The target was thiol peroxidase.

Target sequence: MSHRTVNFKGNPVPLEGPELKPGDTAPNFRLQQNAADGLGDATLDDFAGKTLLISVVPSLDTSVCAQQTRTFNQKAAQLPDNVAVLTVSMDLPFAQARFCGTEHIDRIKVLSDHRTADFGRAYGLLIAEGPLQRILARAVFVVGPDRKIKYVEYVPEITQEPNYDAALAAVA

Starting binder sequence: GERMEKLEEYMKFMEDFIEKYGDDYDADDAKLVLLAALFRIFDEEDLEYLREKLPELFEKYPDFNSEEWIEDFKEFLKEYLNS

The two are predicted to dock like this:
């Protein structure tokens, strides 16, 4: 039986869920988002027909996660209209709204898995044990309009940035 | 009540975390650990209640990892639960 792990400062921590690969059908999700009239949901179906770049971070309140989100927000301005860029974290929606307001994040959607962790389990990102139990590991996915995964990076060390160029190349 | 007991459990976790890991982990690590601990201690019903109240707390205490933050956060939560 394989035991999936990710490193946190060089120490392995266990992950829950499958390792998704290019060619797999992207699992559905239901994530929380801030909307103009309060708190709402976003599902995979809400992005039907689009290519999705899904940026997953442990928490927006940390430095590497903030940089990852700023970078994809900046790059999103250069992507075609048929591409949606998402950031997913375990932060509660109010913390996500605070981050977006402070950092002027306005080109991407920021979504929370806090309520159920179903995204984390389905995408193989949920930390299963230890002091970081129940938050998400770092990853990037590109999902085509056919809902097939075109690109995935499970970042091997939580404190390291992902490969931005590879992810962006897969969007094309 | 039951929420007070969970708050006391959360505060004890914070104190134990600082004692055990305070020299080993930086500010970012502390933020991740404290976020994770919310899900371990508070159930979904508690978190729904806290979603309404946590913005006030986090506006006052934006830095989760300093010793000053920890003491002020404990005092804020005690006052909050007693109001």
């Amino acid at each position: 039986m394989s035991h999936r792990t990710v490193n946190f400062k060089g120490n392995p921590v266990p992950l829950e869920g499958p390792e998704l690969k290019p060619g797999d059908t992207a699992p559905n999700f239901r994530l929380q988002q801030n909307a103009a009239d309060g708190l709402g949901d976003a599902t995979l179906d809400d992005f039907a027909g689009k290519t999705l770049l899904i940026s997953v971070v442990p928490s927006l309140d940390t430095s590497v996660c903030a940089q990852q989100t700023r970078t994809f927000n900046q790059k999103a301005a250069q992507l075609p209209d048929n591409v949606a860029v998402l950031t997913v974290s375990m932060d509660l929606p109010f913390a996500q709204a605070r981050f977006c307001g402070t950092e002027h994040i306005d080109r991407i959607k920021v979504l929370s898995d806090h309520r159920t962790a179903d995204f984390g389990r389905a995408y193989g990102l949920l930390i299963a044990e230890g002091p970081l139990q129940r938050i998400l590991a770092r990853a990037v996915f590109v999902v085509g309009p056919d809902r097939k995964i075109k690109y995935v990076e499970y970042v091997p060390e939580i404190t390291q940035e992902p490969n931005y160029d590879a992810a962006l190349a897969a969007v094309a | 009540g039951e929420r007070m007991e969970k708050l006391e459990e959360y505060m004890k976790f914070m104190e134990d975390f600082i004692e055990k890991y305070g020299d080993d982990y930086d500010a970012d690590d502390a933020k991740l650990v404290l976020l994770a601990a919310l899900f371990r201690i508070f159930d979904e019903e508690d978190l729904e209640y806290l979603r309404e109240k946590l913005p006030e707390l986090f506006e006052k205490y934006p830095d989760f990892n300093s010793e000053e933050w920890i003491e002020d956060f404990k005092e804020f939560l005690k006052e909050y639960l007693n109001s």

All structures and changes in binding described here were computed, and none was checked by experiment.

The first step, Asp29Glu with Phe64Tyr in the binder, left predicted binding essentially unchanged. Either acid at position 29 lay against target Phe8 and Lys9 and formed a salt bridge with the lysine, suggesting that charge mattered more than length. Loop position 64 remained peripheral, and the starting design stayed the reference.

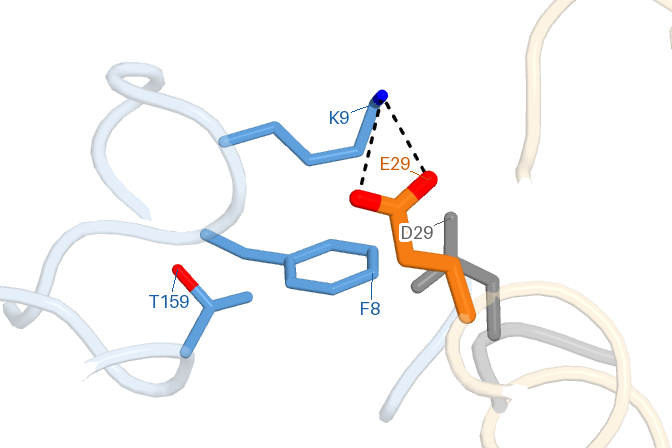
Asp29Glu is shown with the old side chain in gray, the new in orange, and target Phe8, Lys9 and Thr159 in blue. The close-ups each come from a single predicted structure, whose polar contacts are dashed; the discussion ignores those that don't recur across predictions.

Leu35Asn and Arg40Lys, both in helix 2, reduced predicted binding. Leu35 had rested on target Ile135, while Arg40 only grazed the nearby loop. The variant could not be placed reliably, so a poor match between the polar amide and Ile135 is only an inference.

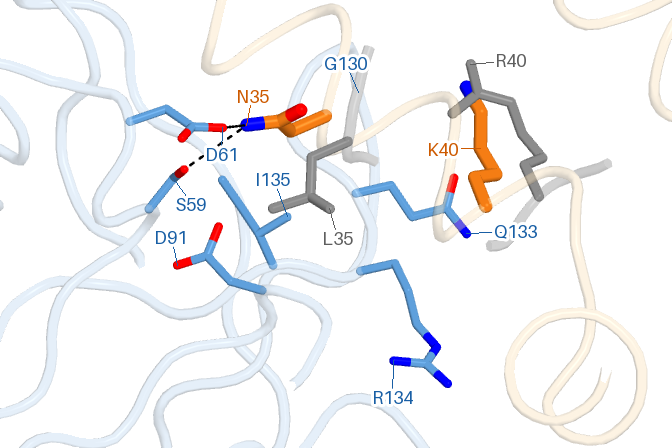
Leu35Asn and Arg40Lys appear among target residues including Asp91, Gln133 and Ile135.

Asp28Glu with Leu32Glu was strongly disfavored by the calculation. In helix 2, Asp28 had hydrogen-bonded to the backbone and side chain of target Ser63, and Leu32 had covered target Pro58, Ser59 and Thr62. No dependable pose emerged, but burying a charge in place of leucine would plausibly be costly.

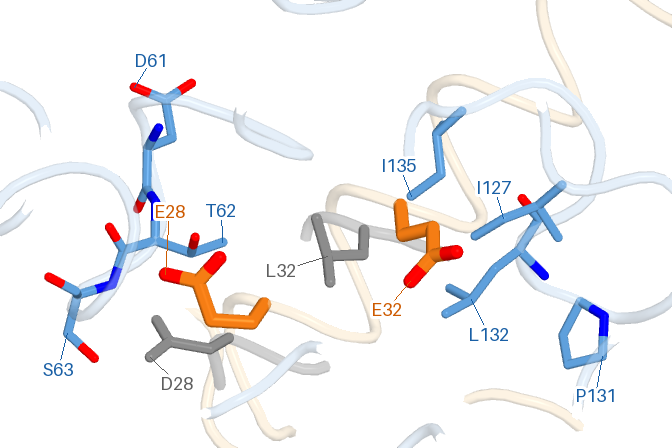
Leu32Glu and Asp28Glu are overlaid on the earlier pose, near target Thr62, Ser63, Leu132 and Ile135.

Leu32Phe with Phe58Thr lowered predicted binding and left the pose uncertain. A ring may have been too bulky for the Leu32 site, or threonine too small to replace the aromatic contact between Phe58, in helix 4, and target Phe94.

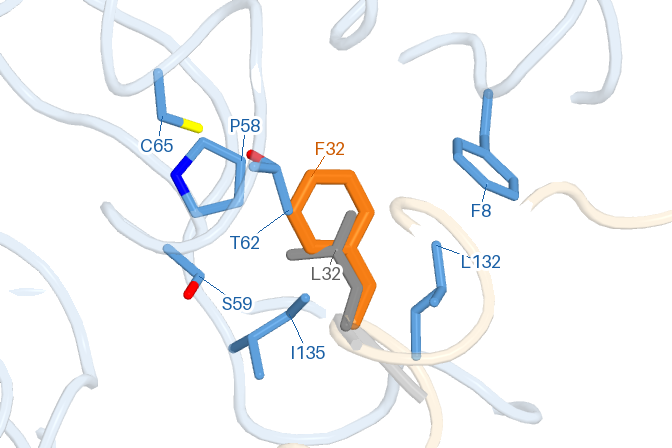
Leu32Phe is drawn with target neighbors including Pro58, Ser59, Thr62 and Ile135.

Ala27Val with Asp63Asn improved predicted binding and became the reference. Neither position, in helix 2 and a loop respectively, touched the target consistently before or after. Binder Glu44 gained packing against target Arg115, but the contacts offered no clear explanation.

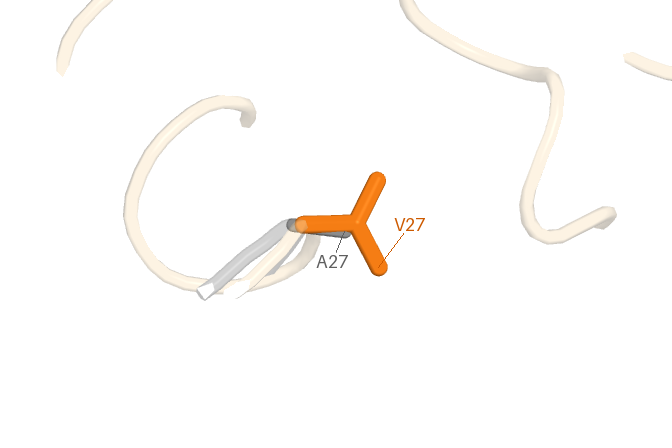
Ala27Val is shown with no target residue close enough to draw.

The next step, Phe39Leu with Glu44Ala, was strongly favored. In helix 2, leucine kept the ring's contacts with target Met90 and Arg134 but gave up His114 and Ile135. In helix 3, alanine still touched target Arg115. Binder Val33 now met target Pro131, and binder Arg40 hydrogen-bonded to the backbone of target Pro131 and Gln133, although binder Arg51 and Leu54 lost contacts. The smaller side chains may have let helix 2 settle against this target loop, but neither swap was tested alone. Both were carried into the new reference.

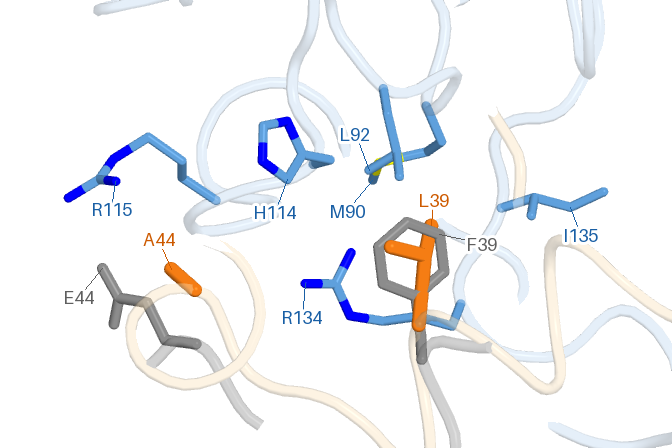
Phe39Leu and Glu44Ala are shown with target Met90, Leu92, His114, Arg115, Arg134 and Ile135.

Arg40Met with Phe58Leu sharply reduced predicted binding. Methionine still lay along target Gln133 and Arg134, but its side chain could not donate arginine's hydrogen bonds. Leu58 lost the contact Phe58 had made with target Leu92, the pose shifted, and binder Glu59 and Pro62 left target Phe94. Either swap could have been responsible.

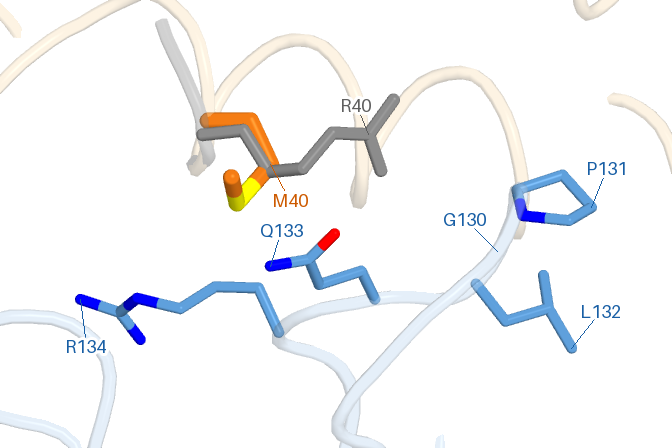
Arg40Met appears beside the target loop from Gly130 to Arg134.

The calculation disfavored Asn65Arg with Leu81Ile. Arg65 formed a new salt bridge from its loop to target Asp61, while position 81, in helix 5, made no stable contact with either side chain. These contacts did not account for the decline.

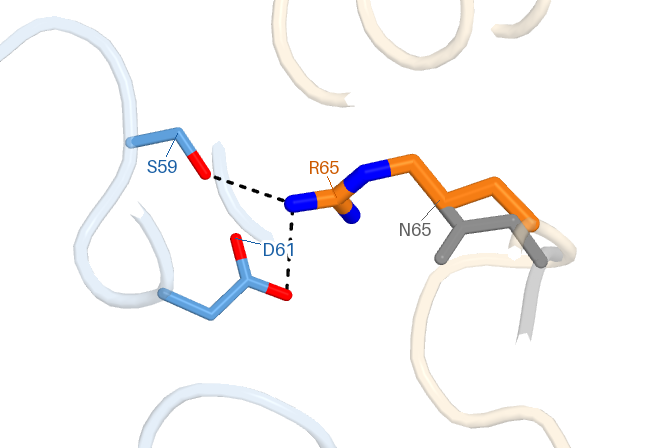
Asn65Arg is drawn with target Ser59 and Asp61.

With Leu7Val in helix 1 and Lys53Asn in helix 3, predicted binding fell. Neither position engaged the target, though binder Arg51 lost its contact with target Leu39. Both new residues form helices less readily than the old ones, so the cost may have arisen within the binder's fold.

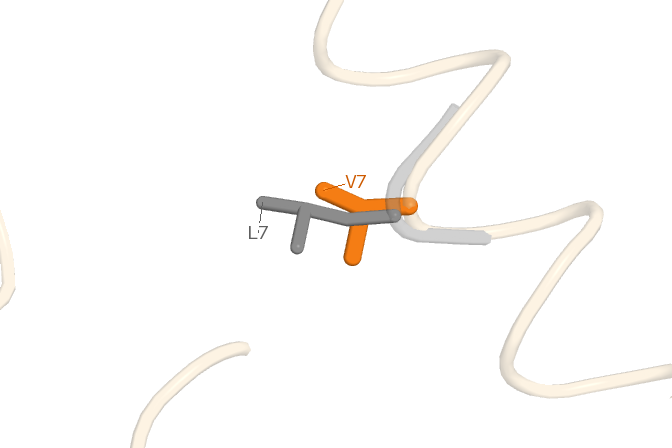
Leu7Val is shown without target residues, as none lies nearby.

Two loop swaps, Pro62Thr and Asn65Arg, were disfavored together. Proline had nestled against target Phe94, Ala95 and Arg98, whereas threonine only skimmed the surface. Binder Asn63, which in the reference now hydrogen-bonded to target Asp61 and Asp91, lost those bonds. The salt bridge from Arg65 to target Asp61 apparently did not compensate.

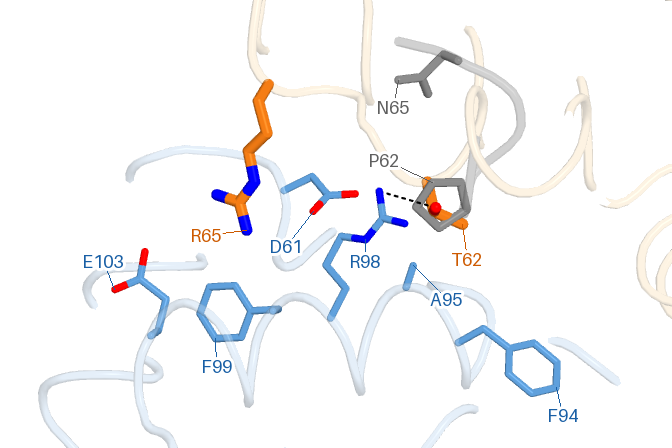
Pro62Thr and Asn65Arg appear with target residues including Asp61, Phe94, Ala95 and Arg98.

Leu39Ile with Phe58Leu produced a large drop in predicted binding. Isoleucine retained the contacts with target Met90 and Arg134, but position 58 again let go of target Leu92, and binder Glu59 and Pro62 again left target Phe94. The repeated pattern suggested that the Phe58 ring supported this patch, without excluding a cost from isoleucine.

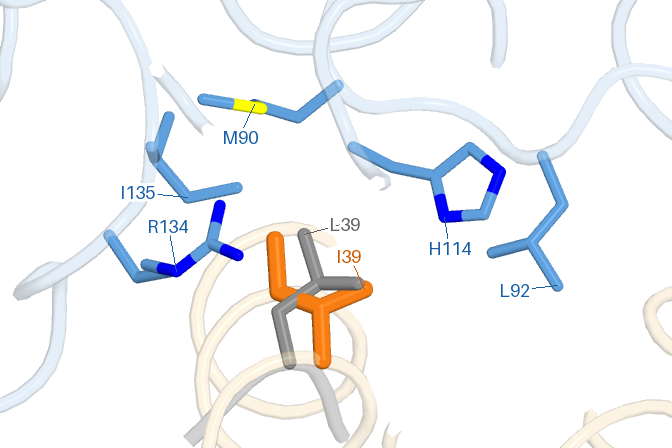
Leu39Ile is shown among target Met90, Leu92, His114, Arg134 and Ile135.

Pairing Tyr61Met with Asn65Arg reduced predicted binding. Loop position 61 made no lasting target contact in either form, and Arg65 merely brushed target Asp61 and Glu103. Binder Phe64 reached target Asp61, but binder Pro62 lost its seat on target Phe94, Ala95 and Arg98, consistent with a rearranged binder loop.

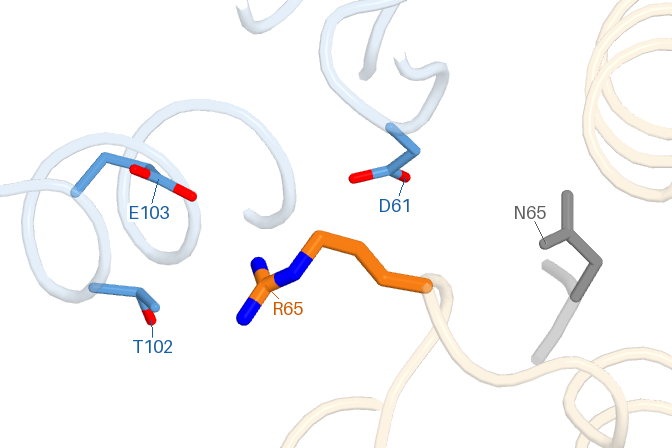
Asn65Arg is drawn near target Asp61, Thr102 and Glu103, with the old binder laid onto the new pose.

Leu38Met in helix 2 with Arg51Asp in helix 3 was disfavored. Methionine made fuller contact with target Leu92, and position 51 traded target Leu39 for Leu92, Pro93 and Phe94, including a hydrogen bond to the Phe94 backbone. However, binder Leu35, Phe58 and Glu59 parted from target Asp91, Leu92 and Phe94, respectively. The new contacts may have displaced more useful ones.

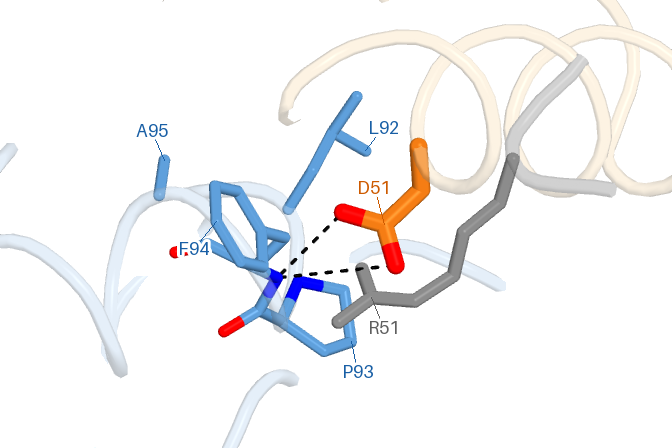
Arg51Asp appears beside target Leu92 to Ala95, with the old binder superimposed on the new pose.

Predicted binding declined with Pro62Thr and Glu71Lys. Position 71, in helix 5, stayed out of the interface. Threonine kept none of proline's packing, and binder Asn63 again lost its bonds to target Asp61 and Asp91, while binder Glu59 exchanged target Phe94 for a salt bridge with Arg98. Proline's rigid ring may have held the loop in shape.

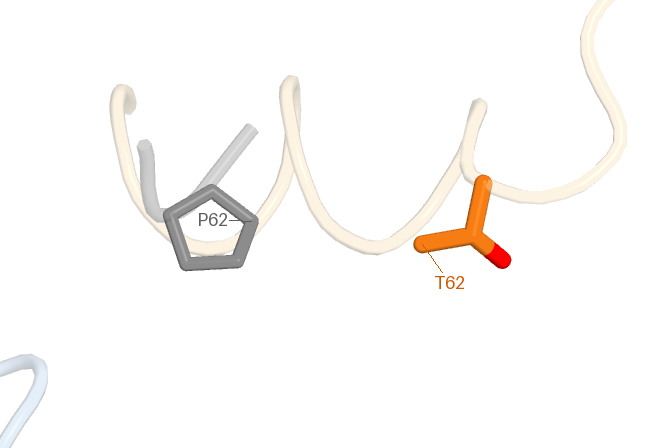
Pro62Thr is shown with the old binder laid onto the new pose and no target residue within drawing range.

Leu39Tyr with Arg51Ile was heavily disfavored. Tyrosine added a hydrogen bond to the backbone of target Met90 and reached target His114, while position 51 moved from target Leu39 to Leu92 and His114. The pose changed, and binder Arg40 lost its bonds to target Pro131 and Gln133, perhaps because the larger ring displaced helix 2.

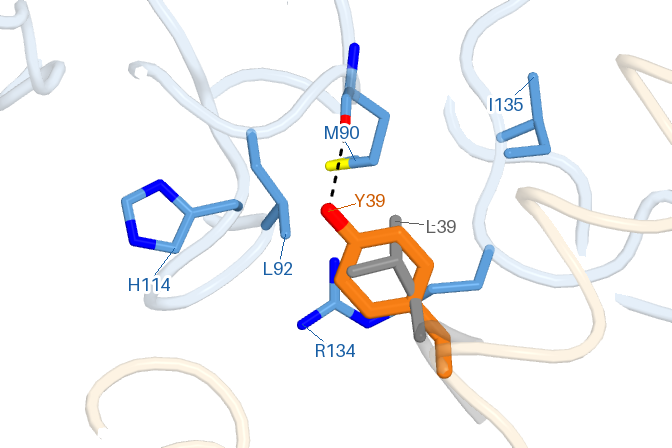
Leu39Tyr is drawn with target Met90, Leu92, His114, Arg134 and Ile135.

Combining Val33Ile with Leu39Tyr greatly reduced predicted binding. Ile33 only grazed target Pro131, on which valine had rested. Tyrosine bonded to the backbone of target Met90 and Leu92, but binder Arg40 lost its bond to target Gln133 and its packing on Arg134. Both tyrosine variants thus gained local contacts while loosening the hold of Arg40.

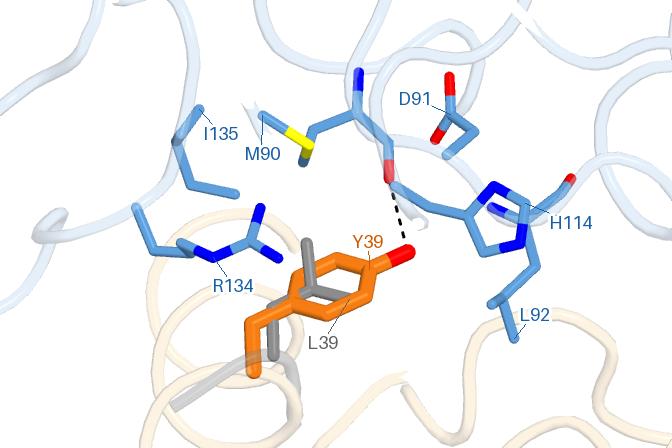
Leu39Tyr appears among target Met90, Asp91, Leu92, His114, Arg134 and Ile135.

The step that made Asp26Glu and Arg40Ser was disfavored. Loop position 26 lost its salt bridge to target Lys9 despite keeping its charge. Serine, probably too short to reach, made neither of arginine's hydrogen bonds to the target backbone, and binder Val33 came away from target Pro131.

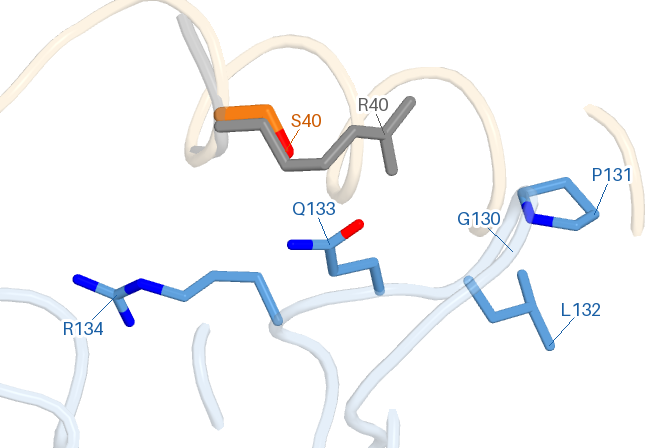
Arg40Ser is shown next to target Gly130 to Arg134.

The best design overall carried Ala27Val, Phe39Leu, Glu44Ala and Asp63Asn. Its predicted binding was much improved over the start, and its interface was modelled with confidence.

Final binder sequence: GERMEKLEEYMKFMEDFIEKYGDDYDVDDAKLVLLAALLRIFDAEDLEYLREKLPELFEKYPNFNSEEWIEDFKEFLKEYLNS

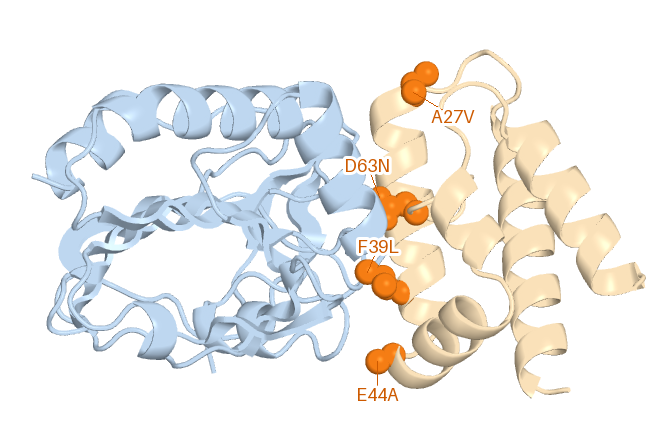
The final complex is shown with the target in pale blue, the binder in pale orange and the changed side chains as orange spheres.

For this target, the predictions favor a binder whose helix 2 lays medium and small hydrophobic side chains across the target's loops: Leu32 on Pro58, Thr62 and Ile135, Val33 on Pro131, Leu35 and Leu39 on Met90, and Ala36 on Leu132. Polar anchors surround this core. Binder Asp26 and an acid at position 29 pair with target Lys9, binder Asp28 bonds to target Ser63, and binder Glu48 pairs with target Arg115, beside a small residue at binder position 44. Binder Arg40 supplies a long hydrogen-bond donor to the backbone of target Pro131 and Gln133. At a second patch, the predictions favor aromatic Phe58 on target Leu92, rigid Pro62 on target Phe94, and the Asn63 amide bonded to target Asp61 and Asp91.

Because swaps came in pairs, preferences at single positions remain inferences. With that limit, the predictions argue against charge or extra bulk at binder position 32, a polar residue at 35, aromatic rings at 39, shorter side chains at 40, arginine at 65, and replacing Phe58 or Pro62. New hydrogen bonds and salt bridges were not enough to offset the loss of these anchors.